# Shaping a minibinder for an SseB family protein

The starting design is an 86-residue helical minibinder that rests its second and third helices, and the loop between them, against an SseB family protein from Streptomyces. Every structure and binding outcome here comes from computation, not experiment.

Target sequence: MSGDRPSKDGGTPQGPLSEDVHLTLVGGPEEYGRSPVGPVRYIAYCNPAGAIGYLWMAADGSDNAGCIPSREQGYRAINALGFWIERMREAKARGLTPEQALNWLLDSQVGGMPFPGRVLPRSGGEVESLDTLRAQIKALPEVKEPPYLCTYAYSRRIVESDGRQRLLVPKITDDMRKSTVLAPGKRMIAIDPEYPLFSSVPVPREGIVGDWQIDQDGGFGDFVRNRHYRPTPTAVGMLRAENTVERAVQLRLLGRITEDELLKELRSAQVLVPVEDDGSTPRLRERGPGGRPFLLMYTGARHAPQGGEHCRWMNAAEVAGRMINLDIEIDEGSAACLDIAASKVAVSPFG

Starting binder: MLKELKKVKSKIIKDIKKGNYNKKKLKKYIKILKKIKKEISSSFFDALDIYEDDPMKLGSNLRKIYFGLLKFANILIMFVEKQMAK

Computed backbone of the complex, before any changes:
Amino acid sequence: MSGDRPSKDGGTPQGPLSEDVHLTLVGGPEEYGRSPVGPVRYIAYCNPAGAIGYLWMAADGSDNAGCIPSREQGYRAINALGFWIERMREAKARGLTPEQALNWLLDSQVGGMPFPGRVLPRSGGEVESLDTLRAQIKALPEVKEPPYLCTYAYSRRIVESDGRQRLLVPKITDDMRKSTVLAPGKRMIAIDPEYPLFSSVPVPREGIVGDWQIDQDGGFGDFVRNRHYRPTPTAVGMLRAENTVERAVQLRLLGRITEDELLKELRSAQVLVPVEDDGSTPRLRERGPGGRPFLLMYTGARHAPQGGEHCRWMNAAEVAGRMINLDIEIDEGSAACLDIAASKVAVSPFG
Amino acid sequence: MLKELKKVKSKIIKDIKKGNYNKKKLKKYIKILKKIKKEISSSFFDALDIYEDDPMKLGSNLRKIYFGLLKFANILIMFVEKQMAK
């Protein structure tokens, strides 16, 4: 049902047809309010050079949200602005709250690189007021002719003839080709999809996948890999984690956290464990005829067979303690499958 | 700014028709067009500043005008770049 706070306009027609005149609300429902009180939360939409605009919402749950283009990107911000205004109008027309709108745009694949940009992970924040956000945006330095950057994800599914795995070369998209026609003699730098694009915070060396040289006709040279690149879970085709233990497993597999850091998360976690018909005895799996059985754990229903229909939520350390001599396979069948001994997961007496 | 873009377009077209150009002259036109794009951008953000950085208060007609000016300048730049590649 629509809102119940209509504004009376400047008059109702008088005459024989006045009984049939429908009153209309002033100020259509297709725009969020833009007079927030108190803190605002925001996300940034970015091109390869950094943020080209900001989508903000009132943190207090009021129906206030808006868009601020980034002056430091100049004409690129102006060119993209219409697209993002329409996305906010679309969200309002769908009846989304400001929070739902920003989450939708954060979670979606809306937009594209380099035009009209895309909301990137970790692009957001919270500030004490809209005036504070405006001031921070205005304080950013002007971005001069920045290097061309692109974002991509790829999987670790190529196995070399010697058994080593390597990441695929990023695909060159039509959008990338369109942008390089205007940038002969420059480089296009591929960045990891989890690194934000900001003009004042350069992407660290570990977040750069590699680059192409752009020739005088706008064509791509060979891709030059960056030997210092450290892939993120997104870059290797792991799903966006839905909880902290799933994230910890992902990061452990990539060597980004220690085993002790993983175990701290895992020992306190609830995991799905396949169970026997009694509903409580863990159902073990064998690695083949005569193989030792192992214990299965899932960090979420989406990883479990049939959504976890034949699984039970259990404390990981507790069930590991009951099966202390077995190996555990976490999120079996996924890109983030981790093997670990149950003896390591079992509860430490120190807490 | 439209008037300025139309003047530059006319000069570019005249020079190309007469064959009176080289790569140096065409690069100079690109530099002029890029300066005009920067002036258009600065004007947009100065206008936006008056409206508290709210592009909805600026209005869709004015936003379309600025977008059109930038598109016009960009088309001219691309045209000159094509002539330089010949």

The binder's Phe44, Phe45, Leu48, Pro55 and Leu70 cover a largely hydrophobic patch that includes target Pro69, Tyr75, Ile78, Leu81 and Ile85. Alongside it, binder aspartates form salt bridges with target Arg34, Arg71 and Lys138. Each mutant is compared with the parent sequence, meaning the best design so far.

## 1. S42D and L70D

In predicted binding, S42D with L70D is a large step backward. Binder Leu70 lies against target Tyr75 and Ile78; aspartate gives up Ile78 and hydrogen-bonds to target Asn79. Binder position 42 only grazes target Arg71 either way. The binder shifts, and placing a charge against the hydrophobic patch is a plausible cause.

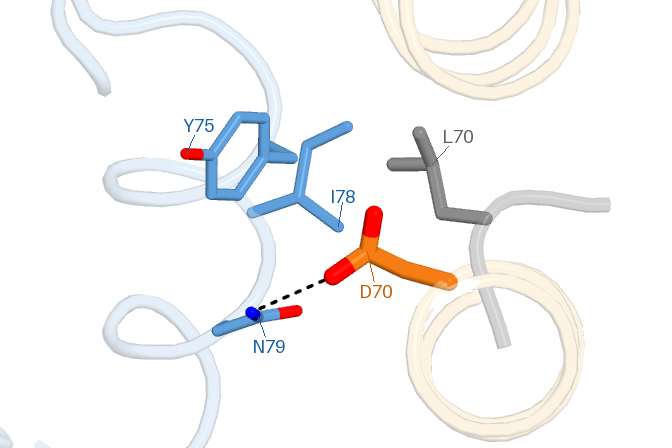
L70D near target Tyr75, Ile78 and Asn79, with the old side chain gray, the new one orange and target residues blue. Only one of the repeated predictions is pictured each time, with dashes for its possible hydrogen bonds; the discussion ignores those that don't recur across predictions.

## 2. K37M and L70Q

K37M with L70Q is worth a look, because it impairs modelled binding. Both new side chains still touch target Tyr75, and Gln70 keeps target Ile78, while binder Lys38 loses its salt bridge to target Glu142. Polar glutamine may suit this surface less well than leucine, though the two mutations cannot be separated.

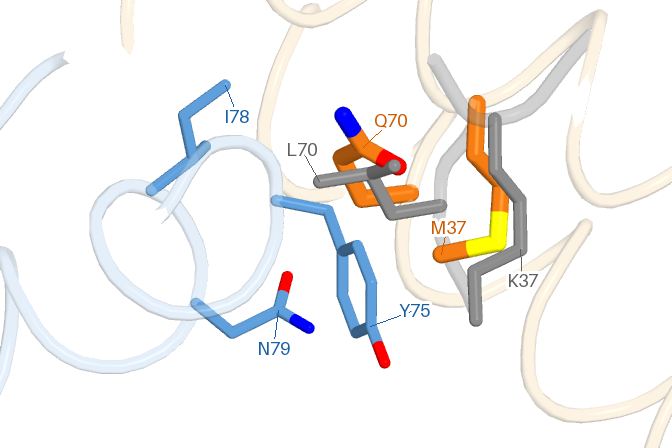
L70Q and K37M beside target Tyr75, Ile78 and Asn79.

## 3. K38I and P55T

The computed outcome for K38I with P55T is a heavy loss, with no reliable bound arrangement. In the parent sequence, Lys38 pairs with target Glu142, and Pro55 nestles among target Cys67, Pro69, Leu81 and Ile85. Threonine may sacrifice both that fit and the stiffness proline gives the loop.

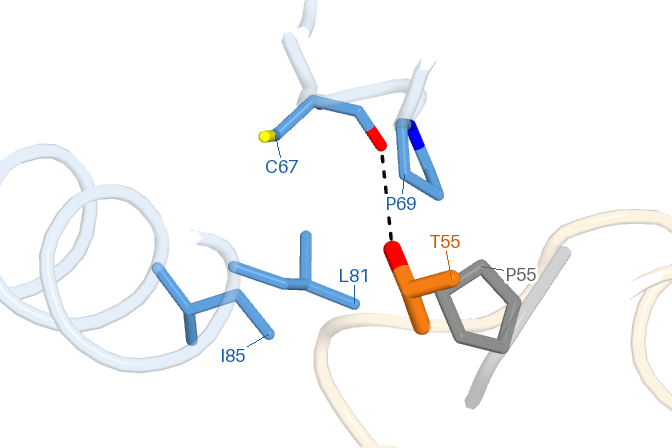
P55T with target Cys67, Pro69, Leu81 and Ile85.

## 4. L48A and D49E

With L48A and D49E in place, the binder is predicted to bind far more loosely, and its placement becomes uncertain. Binder Leu48 had covered target Pro69, while Asp49 paired with target Lys138. Alanine offers much less hydrophobic surface and glutamate holds its charge farther out, so either could contribute.

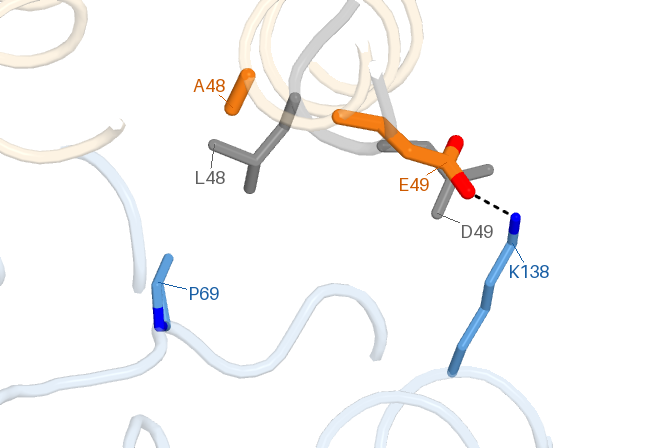
D49E and L48A with target Pro69 and Lys138.

## 5. D53P and M56Y

D53P with M56Y leaves the modelled hold on the target much looser. In the parent loop, Asp53 meets target Arg134 and Lys138, and Met56 lies against target Glu31, Arg34 and Ile85. The mutant yields no trustworthy complex, but proline could distort the loop, and a rigid ring may not fit where flexible methionine does.

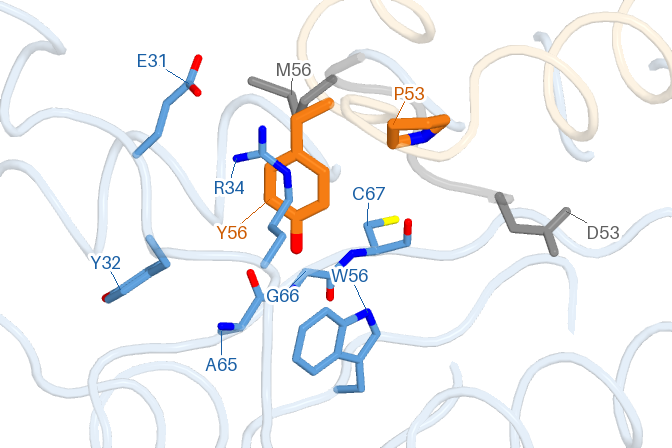
M56Y and D53P laid onto the parent's pose, with target residues including Glu31, Arg34 and Cys67.

## 6. K37I and S41K

Under K37I and S41K, predicted affinity falls sharply, and no dependable pose emerges. In the parent sequence, Lys37 leans on target Tyr75, while Ser41 sits against target Gly74 and hydrogen-bonds to the Tyr75 backbone. So close an approach probably leaves little room for lysine.

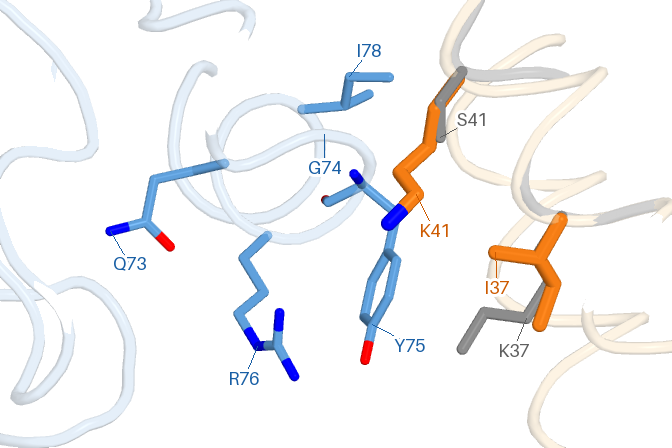
S41K and K37I laid onto the parent's pose, near target Gly74, Tyr75 and Ile78.

## 7. S42D and D54Q

For computed binding, S42D with D54Q is a major setback. Binder Gln54 replaces the salt bridge to target Arg34 with a hydrogen bond to its backbone. The binder moves, and its Phe45 loses a backbone hydrogen bond to target Arg71. The missing charge pair may matter, but S42D also appears in mutant 1 and remains a suspect despite its marginal contact.

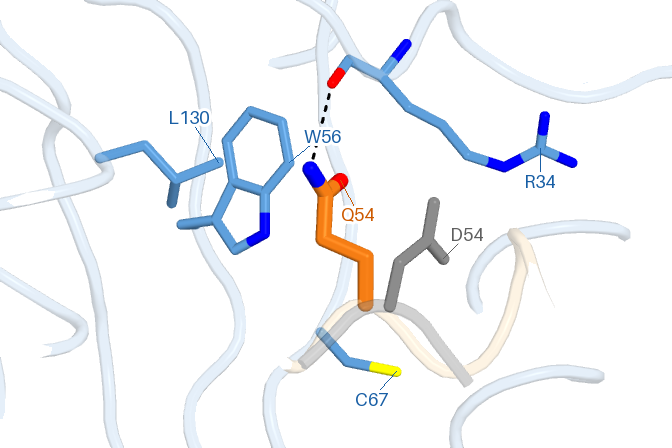
D54Q with target Arg34, Trp56, Cys67 and Leu130.

## 8. R63M and F67L

R63M with F67L is of interest because it hardly moves predicted binding. Binder Arg63 had touched target Ile85, near the like charge of target Arg89; in the shifted complex, methionine touches target Leu81. Binder position 67 trades target Asn79 for Ile78. These sites may be tolerant, or their effects may cancel. The starting design remains the parent sequence.

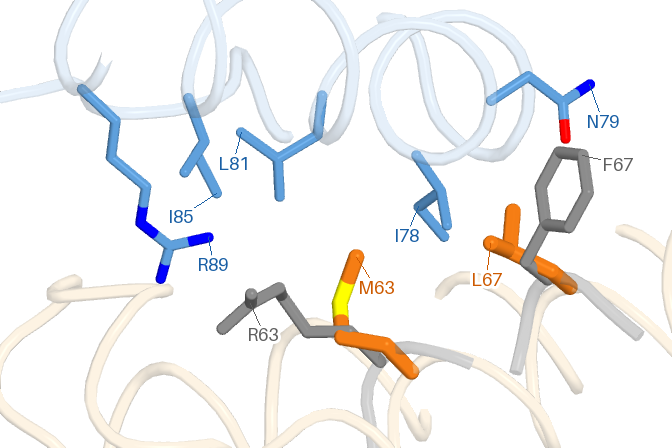
R63M and F67L with target Ile78, Asn79, Leu81, Ile85 and Arg89.

## 9. F44L and E52A

The modelled result for F44L with E52A is a large loss, leaving no convincing pose. Binder Phe44 had spanned target Ile78 and Leu81, which the smaller leucine may cover poorly. Binder Glu52 had bonded to target Arg134 through its own backbone, which alanine retains, although the negative charge may also have helped.

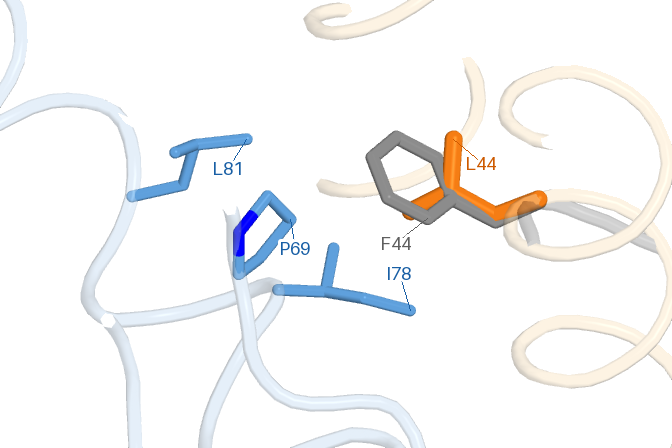
F44L laid onto the parent's pose, with target Pro69, Ile78 and Leu81.

## 10. K37M and S41A

Once K37M and S41A are made, the binder is expected to bind more tightly. Its Met37 stays on target Tyr75, while Ala41 gives up serine's hydrogen bond and fits against both target Gly74 and Tyr75. As the pose adjusts, binder Lys38 leaves target Glu142 for Tyr75, and binder Asp53 gains a salt bridge to target Arg134.

Closer nonpolar packing around Tyr75 may explain the gain, though neither mutation is tested alone. This mutant becomes the parent sequence.

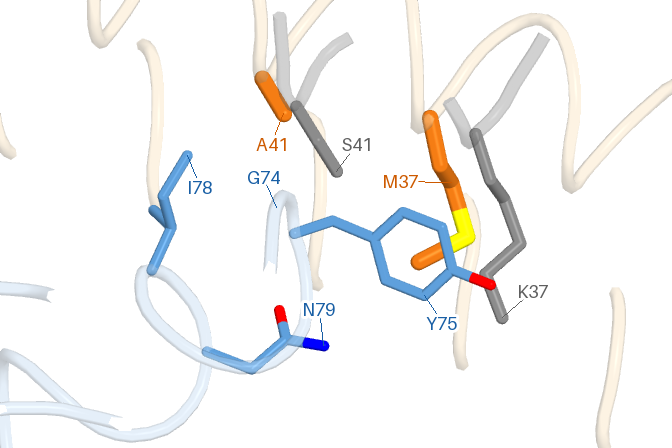
S41A and K37M with target Gly74, Tyr75, Ile78 and Asn79.

## 11. E52D and D53G

E52D with D53G leaves the predicted grip about as it was. Binder Asp52 keeps the backbone hydrogen bond to target Arg134, but Gly53 cannot form the salt bridges to target Arg134 and Lys138. A new bridge from binder Asp49 to target Arg71 may compensate. Neither mutation is carried forward.

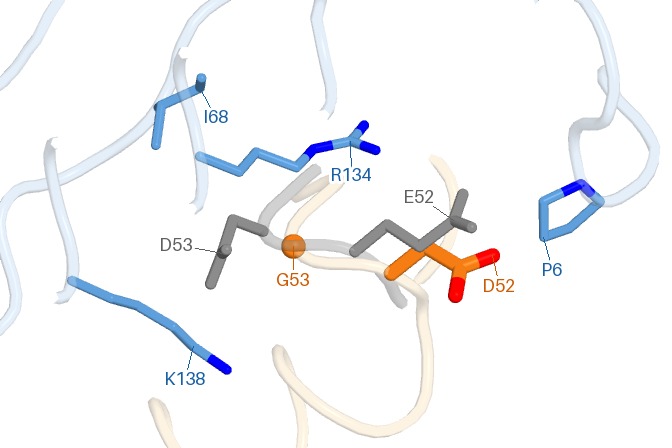
D53G and E52D with target Pro6, Ile68, Arg134 and Lys138.

## 12. M37F and D53W

Under M37F and D53W, computed affinity drops steeply. Binder Phe37 still meets target Tyr75, and Trp53 exchanges salt bridges for contact with target Ile68, Arg71, Arg134 and Lys138. However, binder Ala41 leaves target Gly74, and binder Phe45 loses its backbone hydrogen bond to Arg71. The added bulk may be levering the second helix out of place.

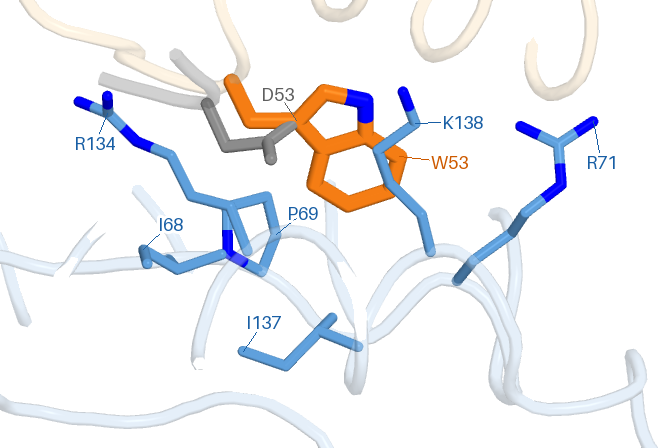
D53W among target Ile68, Pro69, Arg71, Arg134, Ile137 and Lys138.

## 13. K38N and E81I

In terms of predicted binding, K38N with E81I is an improvement over the parent sequence. Binder Asn38 keeps lysine's contact with target Tyr75. Binder Glu81 had touched target Leu182, whereas isoleucine finds no lasting partner. Elsewhere, binder Asp49 gains a salt bridge to target Arg71, but the contacts at the mutated sites do not explain the gain. Both mutations are kept.

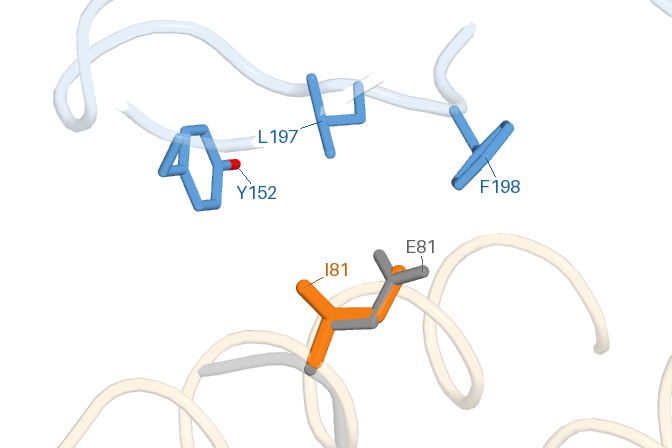
E81I, with the old binder laid onto the new pose, near target Tyr152, Leu197 and Phe198.

## 14. A41F and E52Q

A41F with E52Q deserves attention because it severely weakens modelled binding, and the binder can no longer be placed with confidence. Its Ala41 had fitted against target Gly74 and Tyr75, where a phenyl ring probably cannot, echoing the lysine in mutant 6. E52Q also removes a negative charge near target Arg134.

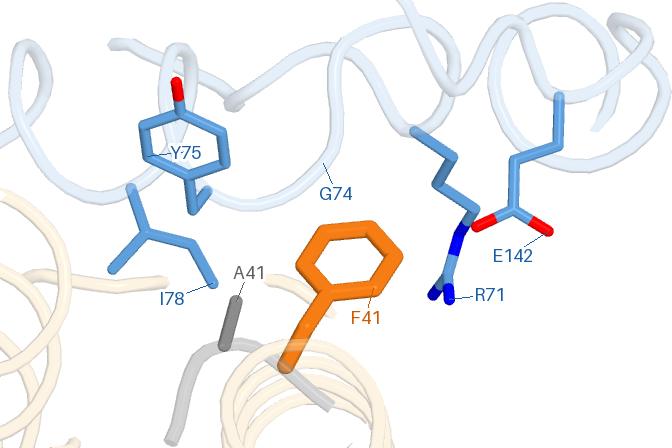
A41F with target Arg71, Gly74, Tyr75, Ile78 and Glu142.

## What this target wants

The best design is mutant 13, carrying K37M, K38N, S41A and E81I. It is predicted to bind far better than the start, with a confidently modelled interface.

Final binder: MLKELKKVKSKIIKDIKKGNYNKKKLKKYIKILKKIMNEIASSFFDALDIYEDDPMKLGSNLRKIYFGLLKFANILIMFVIKQMAK

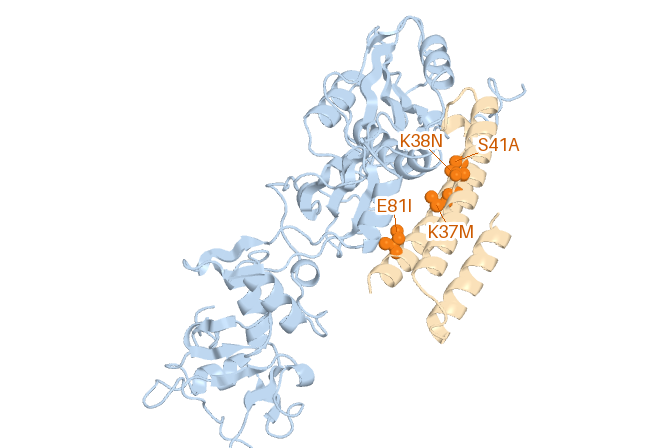
The whole final complex, with the target pale blue, the binder pale orange and side chains that differ from the start as orange spheres.

The predictions favor a hydrophobic center, with binder Phe44, Phe45, Leu48, Pro55 and Leu70 covering the target patch from Pro69 to Ile85. Around target Tyr75, they favor a small residue at binder position 41, with alanine alongside Met37 and Asn38 faring best. At the rim, the best design keeps acidic Asp49 facing target Arg71 and Lys138, and Asp54 and flexible Met56 against target Arg34. Binder positions 63 and 67 appear to accept aliphatic side chains, and 53 can be glycine, at least beside Asp52.

The predictions disfavor binders with bulk at 41, polar residues at 70, proline or tryptophan at 53, or smaller side chains at 44 and 48. Because every mutation came with a partner, these preferences for individual positions remain inferences.